Fitting a minibinder to the exposed strand of a leucine-rich repeat protein

In the middle of this target site, on a strand lined with greasy side chains, sits a single arginine. It gives a binder two things to satisfy at once: a flat, oily surface, and a positive charge that cannot simply be buried against another positive charge. The target is a leucine-rich repeat domain-containing protein from Eggerthia catenaformis, and the binder is a minibinder of 63 residues.

Target sequence: MGTKAFTGESTIIGLRLADTITTVEENSFAENKNLKIFIAGKGLSELKNYSLYHSLELKEIYLNKDLRKIGAQSFVWCSSLEKVVIPGKTTDVHTAAFYNCSDMVNVYGVKGSSAEKAANYNKIPFREL

Starting binder sequence: MSRWTPIQRTPSGRLFRSRQKDDGTYVFEDIRDGERFGYVFPAAEVERRRIRTVDDARAALRR

This is the structural model for those sequences.
Amino acid sequence: MGTKAFTGESTIIGLRLADTITTVEENSFAENKNLKIFIAGKGLSELKNYSLYHSLELKEIYLNKDLRKIGAQSFVWCSSLEKVVIPGKTTDVHTAAFYNCSDMVNVYGVKGSSAEKAANYNKIPFREL
Amino acid sequence: MSRWTPIQRTPSGRLFRSRQKDDGTYVFEDIRDGERFGYVFPAAEVERRRIRTVDDARAALRR
Repeated sequence: MGTKAFTGESTIIGLRLADTITTVEENSFAENKNLKIFIAGKGLSELKNYSLYHSLELKEIYLNKDLRKIGAQSFVWCSSLEKVVIPGKTTDVHTAAFYNCSDMVNVYGVKGSSAEKAANYNKIPFREL
Repeated sequence: MSRWTPIQRTPSGRLFRSRQKDDGTYVFEDIRDGERFGYVFPAAEVERRRIRTVDDARAALRR
């Protein structure tokens, strides 16, 4: 999915991606004003820079084990964010992925992973899966 | 063409509507007493698997 396919769909509260979607592009959810829950499919390989940017009602993000990369500022200004689950032990999480994220967020992931390092860099509580 | 279908009912009794966006992706919106949960598919998968209803979409997501 290479474009902003879901911008402007203000009535949708939760999205679940098919396992065949491999990339979430920059600003894919910039206009999903009511989105609260995002569930990646198994084939998602990359969250690009700014991919979940400015999703003001987004509370919970569930990512997949085979996710290779989370780009810079992917969660920037997600002001309601409470939970981000990053189960991939080798997922490359940019240290700036959580820049200006909510005060309520917890990162759930694998001990020793890039997700833990990025959470610690941003002073975000990290919880082992 | 990129507008929501009318609300339809599946044989299992689920209410849904669907839309194909300008980029070709499909969204199948499951309508449960006002809740709006969407299942997102690339066009190639919709065509290959003949996904036509929210029941088809949910079945495809079970692996």

That arginine is the target's R16. Around it lie G14, L15 and L17 on the same strand, I37 and I39 on the neighboring one, and loops that carry the acids E9 and E31, the polar residues T11, T20 and N32, and the aromatics F6 and F29. In the starting design, the binder's fourth strand runs alongside the target strand: G38 and V40 pair with it backbone to backbone, while F37, Y39 and F41 lay their rings over it. The binder's second strand brings R19 and K21 to the target's E9. Nobody has measured binding here; every structure and every effect described below comes from a computer prediction.

Each design below changes the best design so far and is compared with it. The first carries the mutation V40L, in the middle of the binder's fourth strand. The calculation sees no real difference, so V40 stays. V40 touches the target's F6, L17 and I21, and its backbone bonds with R16 and A18. L40 keeps the backbone bonds and the contacts with L17 and I21, but trades F6 for F29. Both side chains are oily and similar in size, which probably explains the even result.

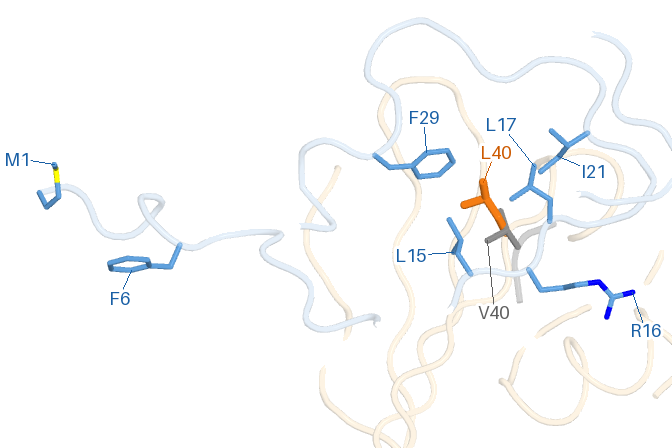
V40L in close-up, with the target's M1, F6, L15, R16, L17, I21 and F29; the old side chain is gray, the new one orange and the target's residues blue. In every panel, a dashed line is a polar contact in that particular model; the text follows the consensus of the predictions, so the two can differ.

The next design carries V27E, on the binder's third strand. It ranks lower than the best design so far and is dropped. V27 only grazes the target's I12. E27 reaches further, resting on I12 and L15 and forming an H-bond with N32, yet the whole modelled pose shifts, and R19 moves its salt bridge from E9 to E31. A likely reason is that a charged side chain is a poor partner for two oily ones, even with an extra H-bond.

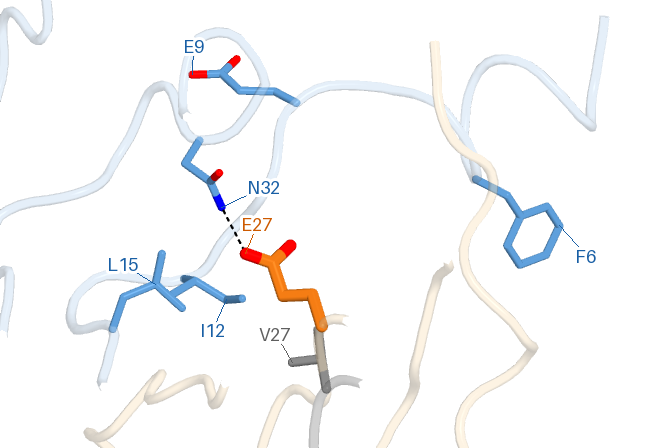
V27E in close-up, with the target's F6, E9, I12, L15 and N32.

Now the mutation is K21R, on the second strand. It is favored by the calculation and becomes the best design so far. K21 holds the target's E9 in a salt bridge, bonds to the backbone of A5 and rests on A5 and F6. R21 lets go of these and instead bonds to the backbone of S28 and lies against F29. R19 now pairs with E31 in place of E9, and F37 gains contact with I37. The charge is unchanged, so the gain may come from arginine's broader, flatter end, which suits an aromatic neighbor such as F29.

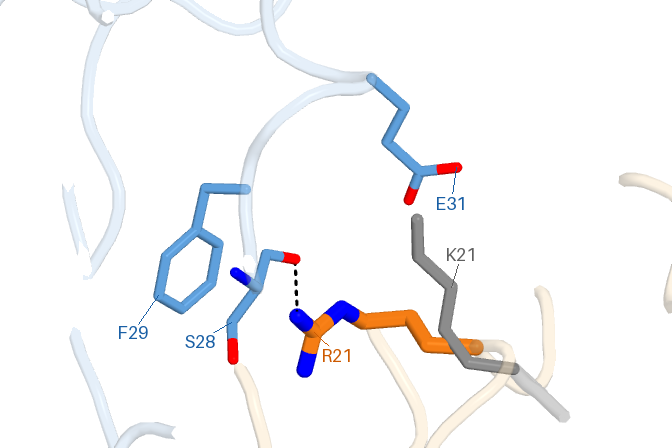
K21R in close-up, with the target's S28, F29 and E31; the old binder is laid onto the new pose.

With R21 in place, the next design tests V27S. It is predicted to destabilize the complex, and V27 is kept. Here V27 brushes the target's I12 and L15, while S27 has no steady contact with the target at all. Nearby, E29 swaps its H-bond partner from T11 to S10, and R36 loses its contact with T11. Serine is smaller and more polar than valine, so it probably offers too little to the oily pair.

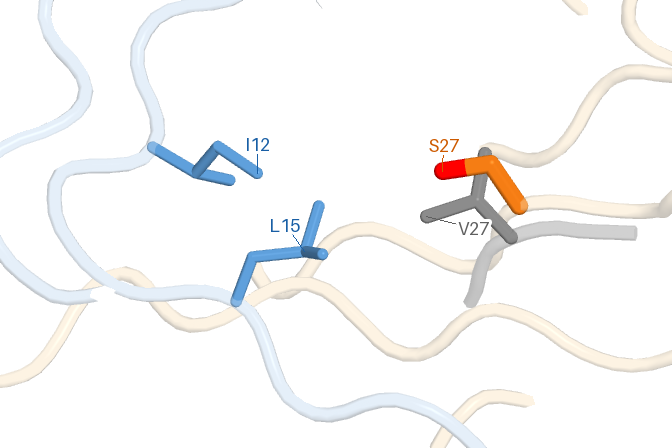
V27S in close-up, with the target's I12 and L15.

The following mutation is R63L, at the very end of the binder chain. It comes out ahead in the prediction and is carried forward. In the starting design R63 sits near the target's K42, a like charge, and in the best design so far it makes no steady contact. L63 settles against the target's R16. An uncharged side chain can rest on the long carbon chain of an arginine without the repulsion a second arginine would bring, which is a plausible source of the gain.

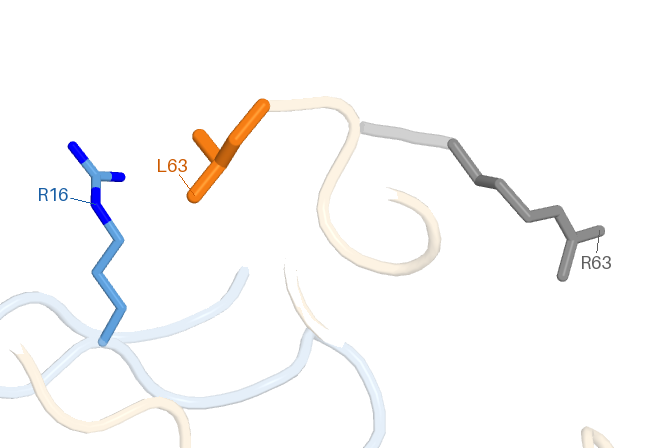
R63L in close-up, with the target's R16; the old binder is laid onto the new pose.

Next is E29V, on the third strand. The prediction calls it a draw, and E29 stays. E29 forms an H-bond with the target's T11 and rests on I12. V29 keeps only the contact with I12, as expected for a side chain that cannot form H-bonds. Elsewhere R21 picks up a salt bridge with E9, which may offset the lost bond, while the binder's D22 comes close to the target's E31, acid facing acid.

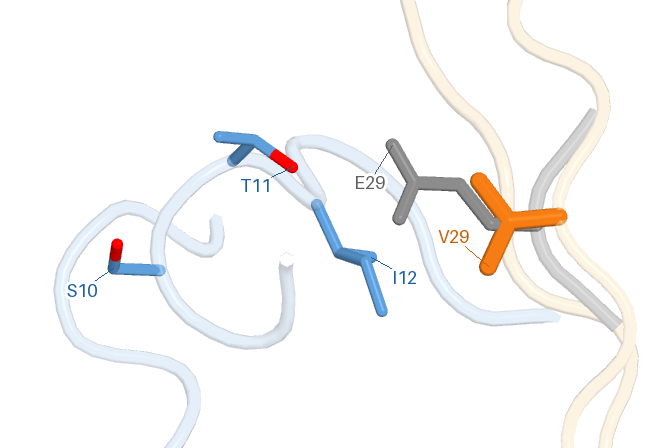
E29V in close-up, with the target's S10, T11 and I12.

The next design carries E45T, on the first helix. It ranks level with the best design so far and is not adopted. E45 both bonds with the target's T20 and packs against it; T45 keeps the H-bond but not the packing. At the same time R21 trades its bond to the S28 backbone for a salt bridge with E9. Since threonine is also polar, the surviving H-bond probably accounts for much of the tolerance.

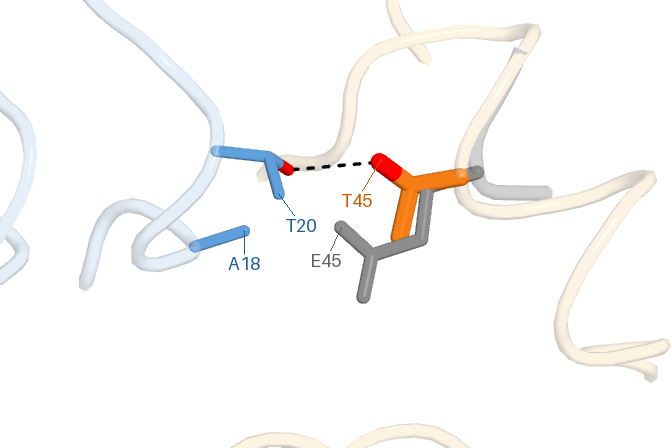
E45T in close-up, with the target's A18 and T20.

Then comes F41V, near the end of the fourth strand. This mutation is expected to hurt, and by a large margin, so F41 remains. F41 lays its ring on the target's A18. V41 merely grazes A18 and I21, and the neighboring E45 loses its packing on T20. Valine is oily too, so the likely problem is size: it is too small to fill the space the ring occupied.

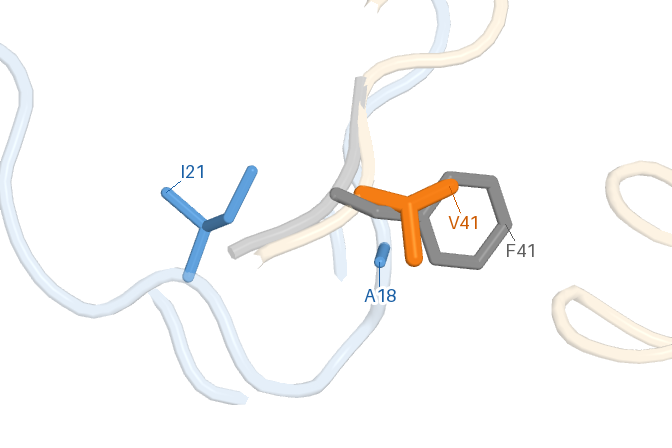
F41V in close-up, with the target's A18 and I21.

In the next design the mutation is D22N, in the loop that follows the second strand. It is predicted to stabilize the complex and is kept. D22 only grazes the target's M1 and G2, and N22 only grazes E31, so the direct contacts are slim either way. Around it, however, R21 gains a salt bridge with E9, and R19 also rests on E9. Asparagine removes a negative charge from a neighborhood that holds the target's E9 and E31, and less repulsion there is the probable benefit.

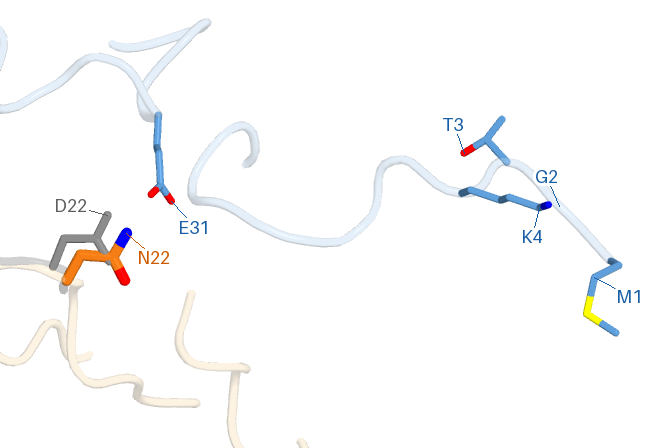
D22N in close-up, with the target's M1, G2, T3, K4 and E31.

From this background, R17T changes the second strand. It comes out behind in the prediction, and R17 is retained. R17 forms an H-bond with the target's T11; T17 just grazes T7. The binder's W4 also loses its bond to the backbone of G8 and its contact with I12. Threonine is much shorter than arginine, so it likely cannot reach the same partner.

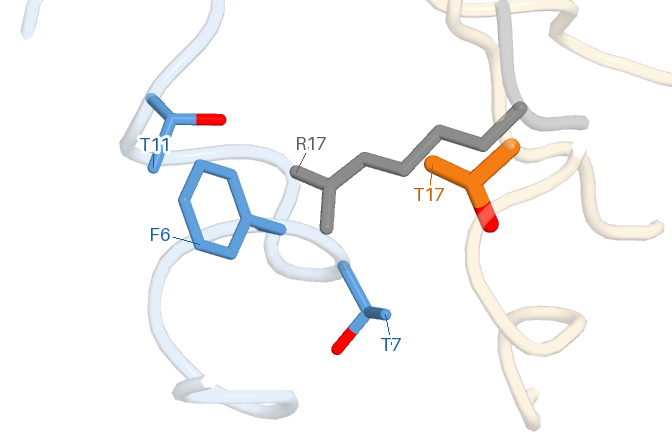
R17T in close-up, with the target's F6, T7 and T11.

The next mutation is F37I, early in the fourth strand. The calculation rates it about equal to the best design so far, and F37 stays. F37 spreads over the target's G14, L15, R16, I37 and I39, whereas I37 in the binder touches only G14. So many lost contacts would suggest a penalty, and the contacts do not explain why none appears.

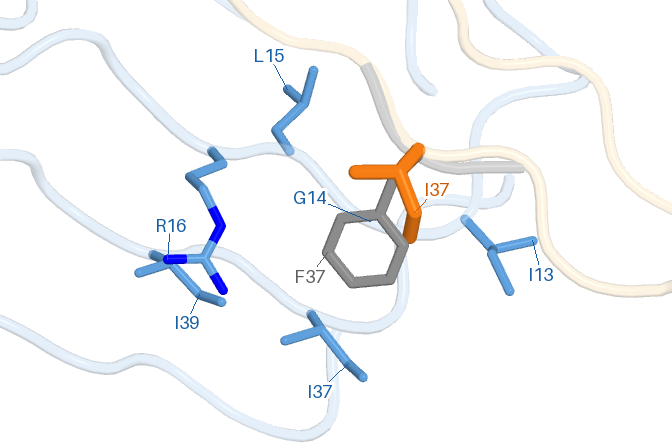
F37I in close-up, with the target's I13, G14, L15, R16, I37 and I39.

One position along, the next design carries G38N. It is strongly disfavored by the calculation, and G38 is kept. G38 pairs backbone to backbone with the target's G14 and R16, at the heart of the strand pairing. With N38 the model no longer gives a pose that can be trusted, so its contacts cannot be read. The new side chain may simply lack room where glycine has none.

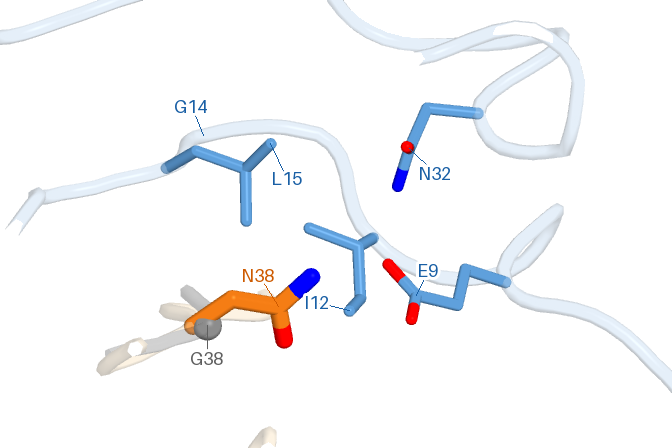
G38N in close-up, with the target's E9, I12, G14, L15 and N32; the variant is laid onto the earlier design's pose.

Back on the third strand, the mutation is now E29H. It is predicted to weaken the complex, and E29 remains. H29 still rests on the target's I12 but loses the H-bond with T11. W4 gives up its bond to the G8 backbone and its contact with E9, though R21 gains a salt bridge with E31. The lost bond alone is not a sufficient reason, because E29V lost it too without a predicted penalty, albeit in an earlier background.

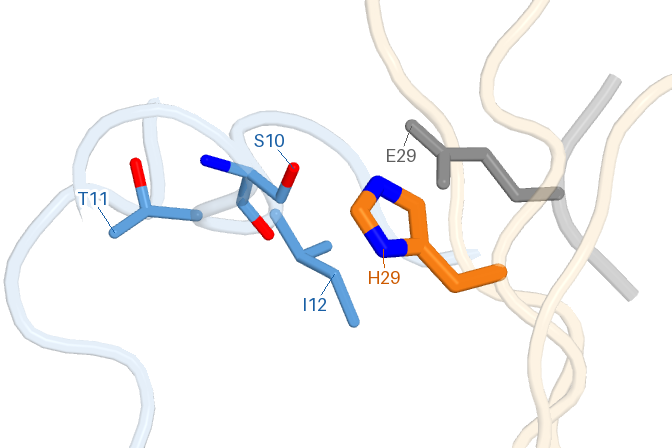
E29H in close-up, with the target's S10, T11 and I12.

The design after that carries F37Y. It neither gains nor loses ground in the prediction, and F37 is kept. Y37 holds on to the target's G14 and R16 but drops L15, I37 and I39. Tyrosine keeps the aromatic ring and adds a polar hydroxyl, a modest change that fits an even result.

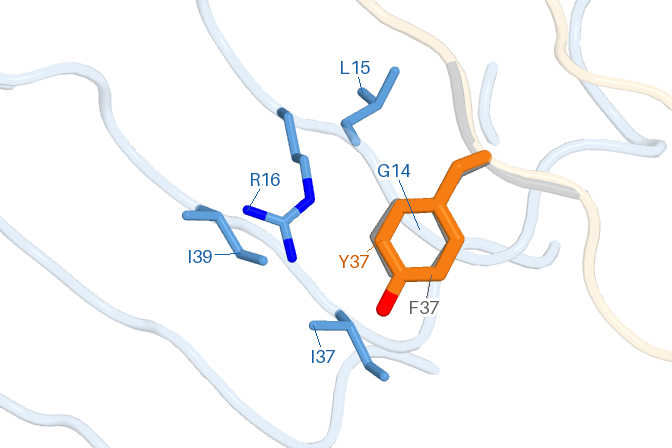
F37Y in close-up, with the target's G14, L15, R16, I37 and I39.

Next is E29Q, which keeps the shape of the side chain but removes its charge. It ranks lower, and E29 stays. Q29 preserves both the H-bond with the target's T11 and the contact with I12; the only listed loss is R36's packing on T11. These contacts do not account for the result in any clear way.

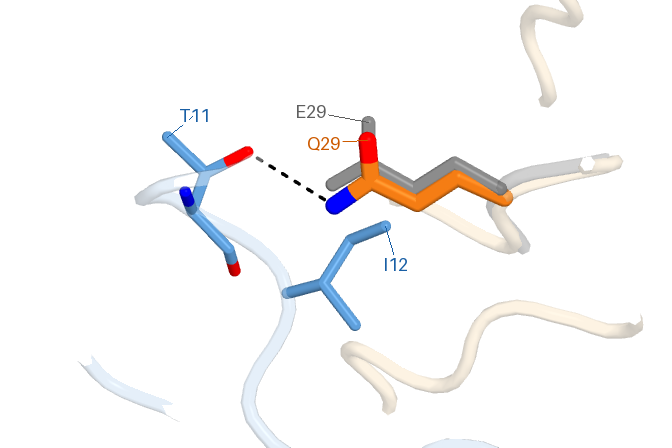
E29Q in close-up, with the target's T11 and I12.

The next mutation is P42N, in the loop after the fourth strand. The calculation finds it on a par with the best design so far, and P42 is retained. P42 packs against the target's T20 and I21, while N42 gives up that packing for an H-bond to the backbone of T20. One kind of contact seems to stand in for the other.

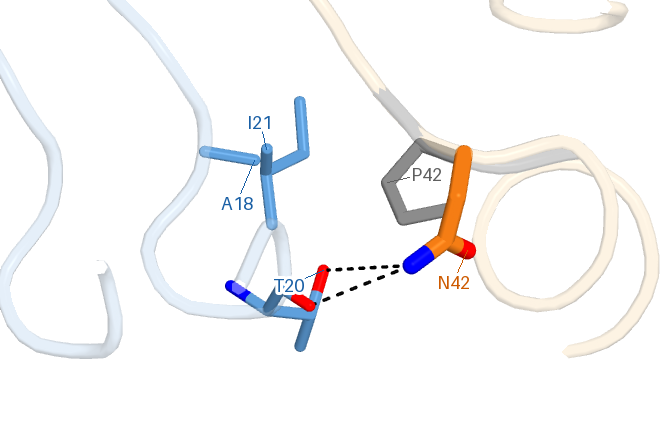
P42N in close-up, with the target's A18, T20 and I21.

No further mutations are tried, so the best design overall is the starting binder with K21R, R63L and D22N. It is predicted to be far better than the start.

Final binder sequence: MSRWTPIQRTPSGRLFRSRQRNDGTYVFEDIRDGERFGYVFPAAEVERRRIRTVDDARAALRL

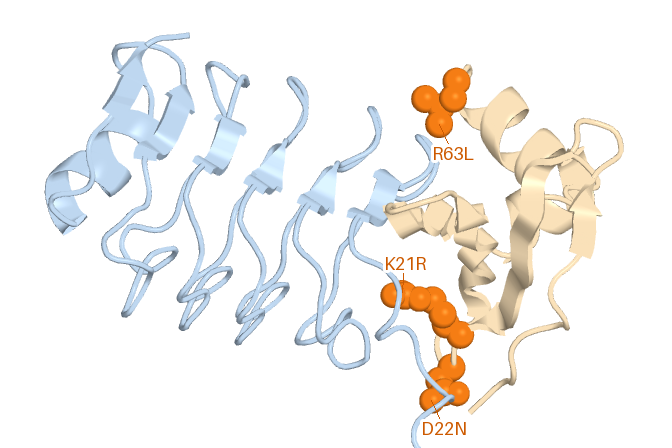
The whole final complex, with the target in pale blue, the binder in pale orange and the side chains of R21, N22 and L63 as orange spheres.

What do the predictions favor against this target? First, an intact fourth strand. G38 should stay glycine, since the one replacement tried there is strongly disfavored, and F41 should stay large and aromatic over the target's A18. V40 accepts another oily side chain of similar size, and F37 tolerates isoleucine or tyrosine.

Second, positive charge toward the acidic loops. Arginine at 21 is favored over lysine, and R19 and R21 together engage the target's E9 and E31 in the final model. R17 is better long and able to form H-bonds than cut back to threonine. Avoid adding negative charge nearby: asparagine at 22 is favored over aspartate, although its own contacts are slight.

Third, oily contact where the target is oily. V27 should remain hydrophobic beside I12 and L15, as both glutamate and serine are disfavored. At the chain end, leucine is preferred to arginine against the target's R16.

Around the edges, the rules loosen. Position 45 can bond with T20 through glutamate or threonine, and position 42 can be proline or asparagine. Position 29 is the least settled: glutamate is the safe choice, valine looks equal in an earlier background, and histidine and glutamine are disfavored for reasons the contacts do not make plain.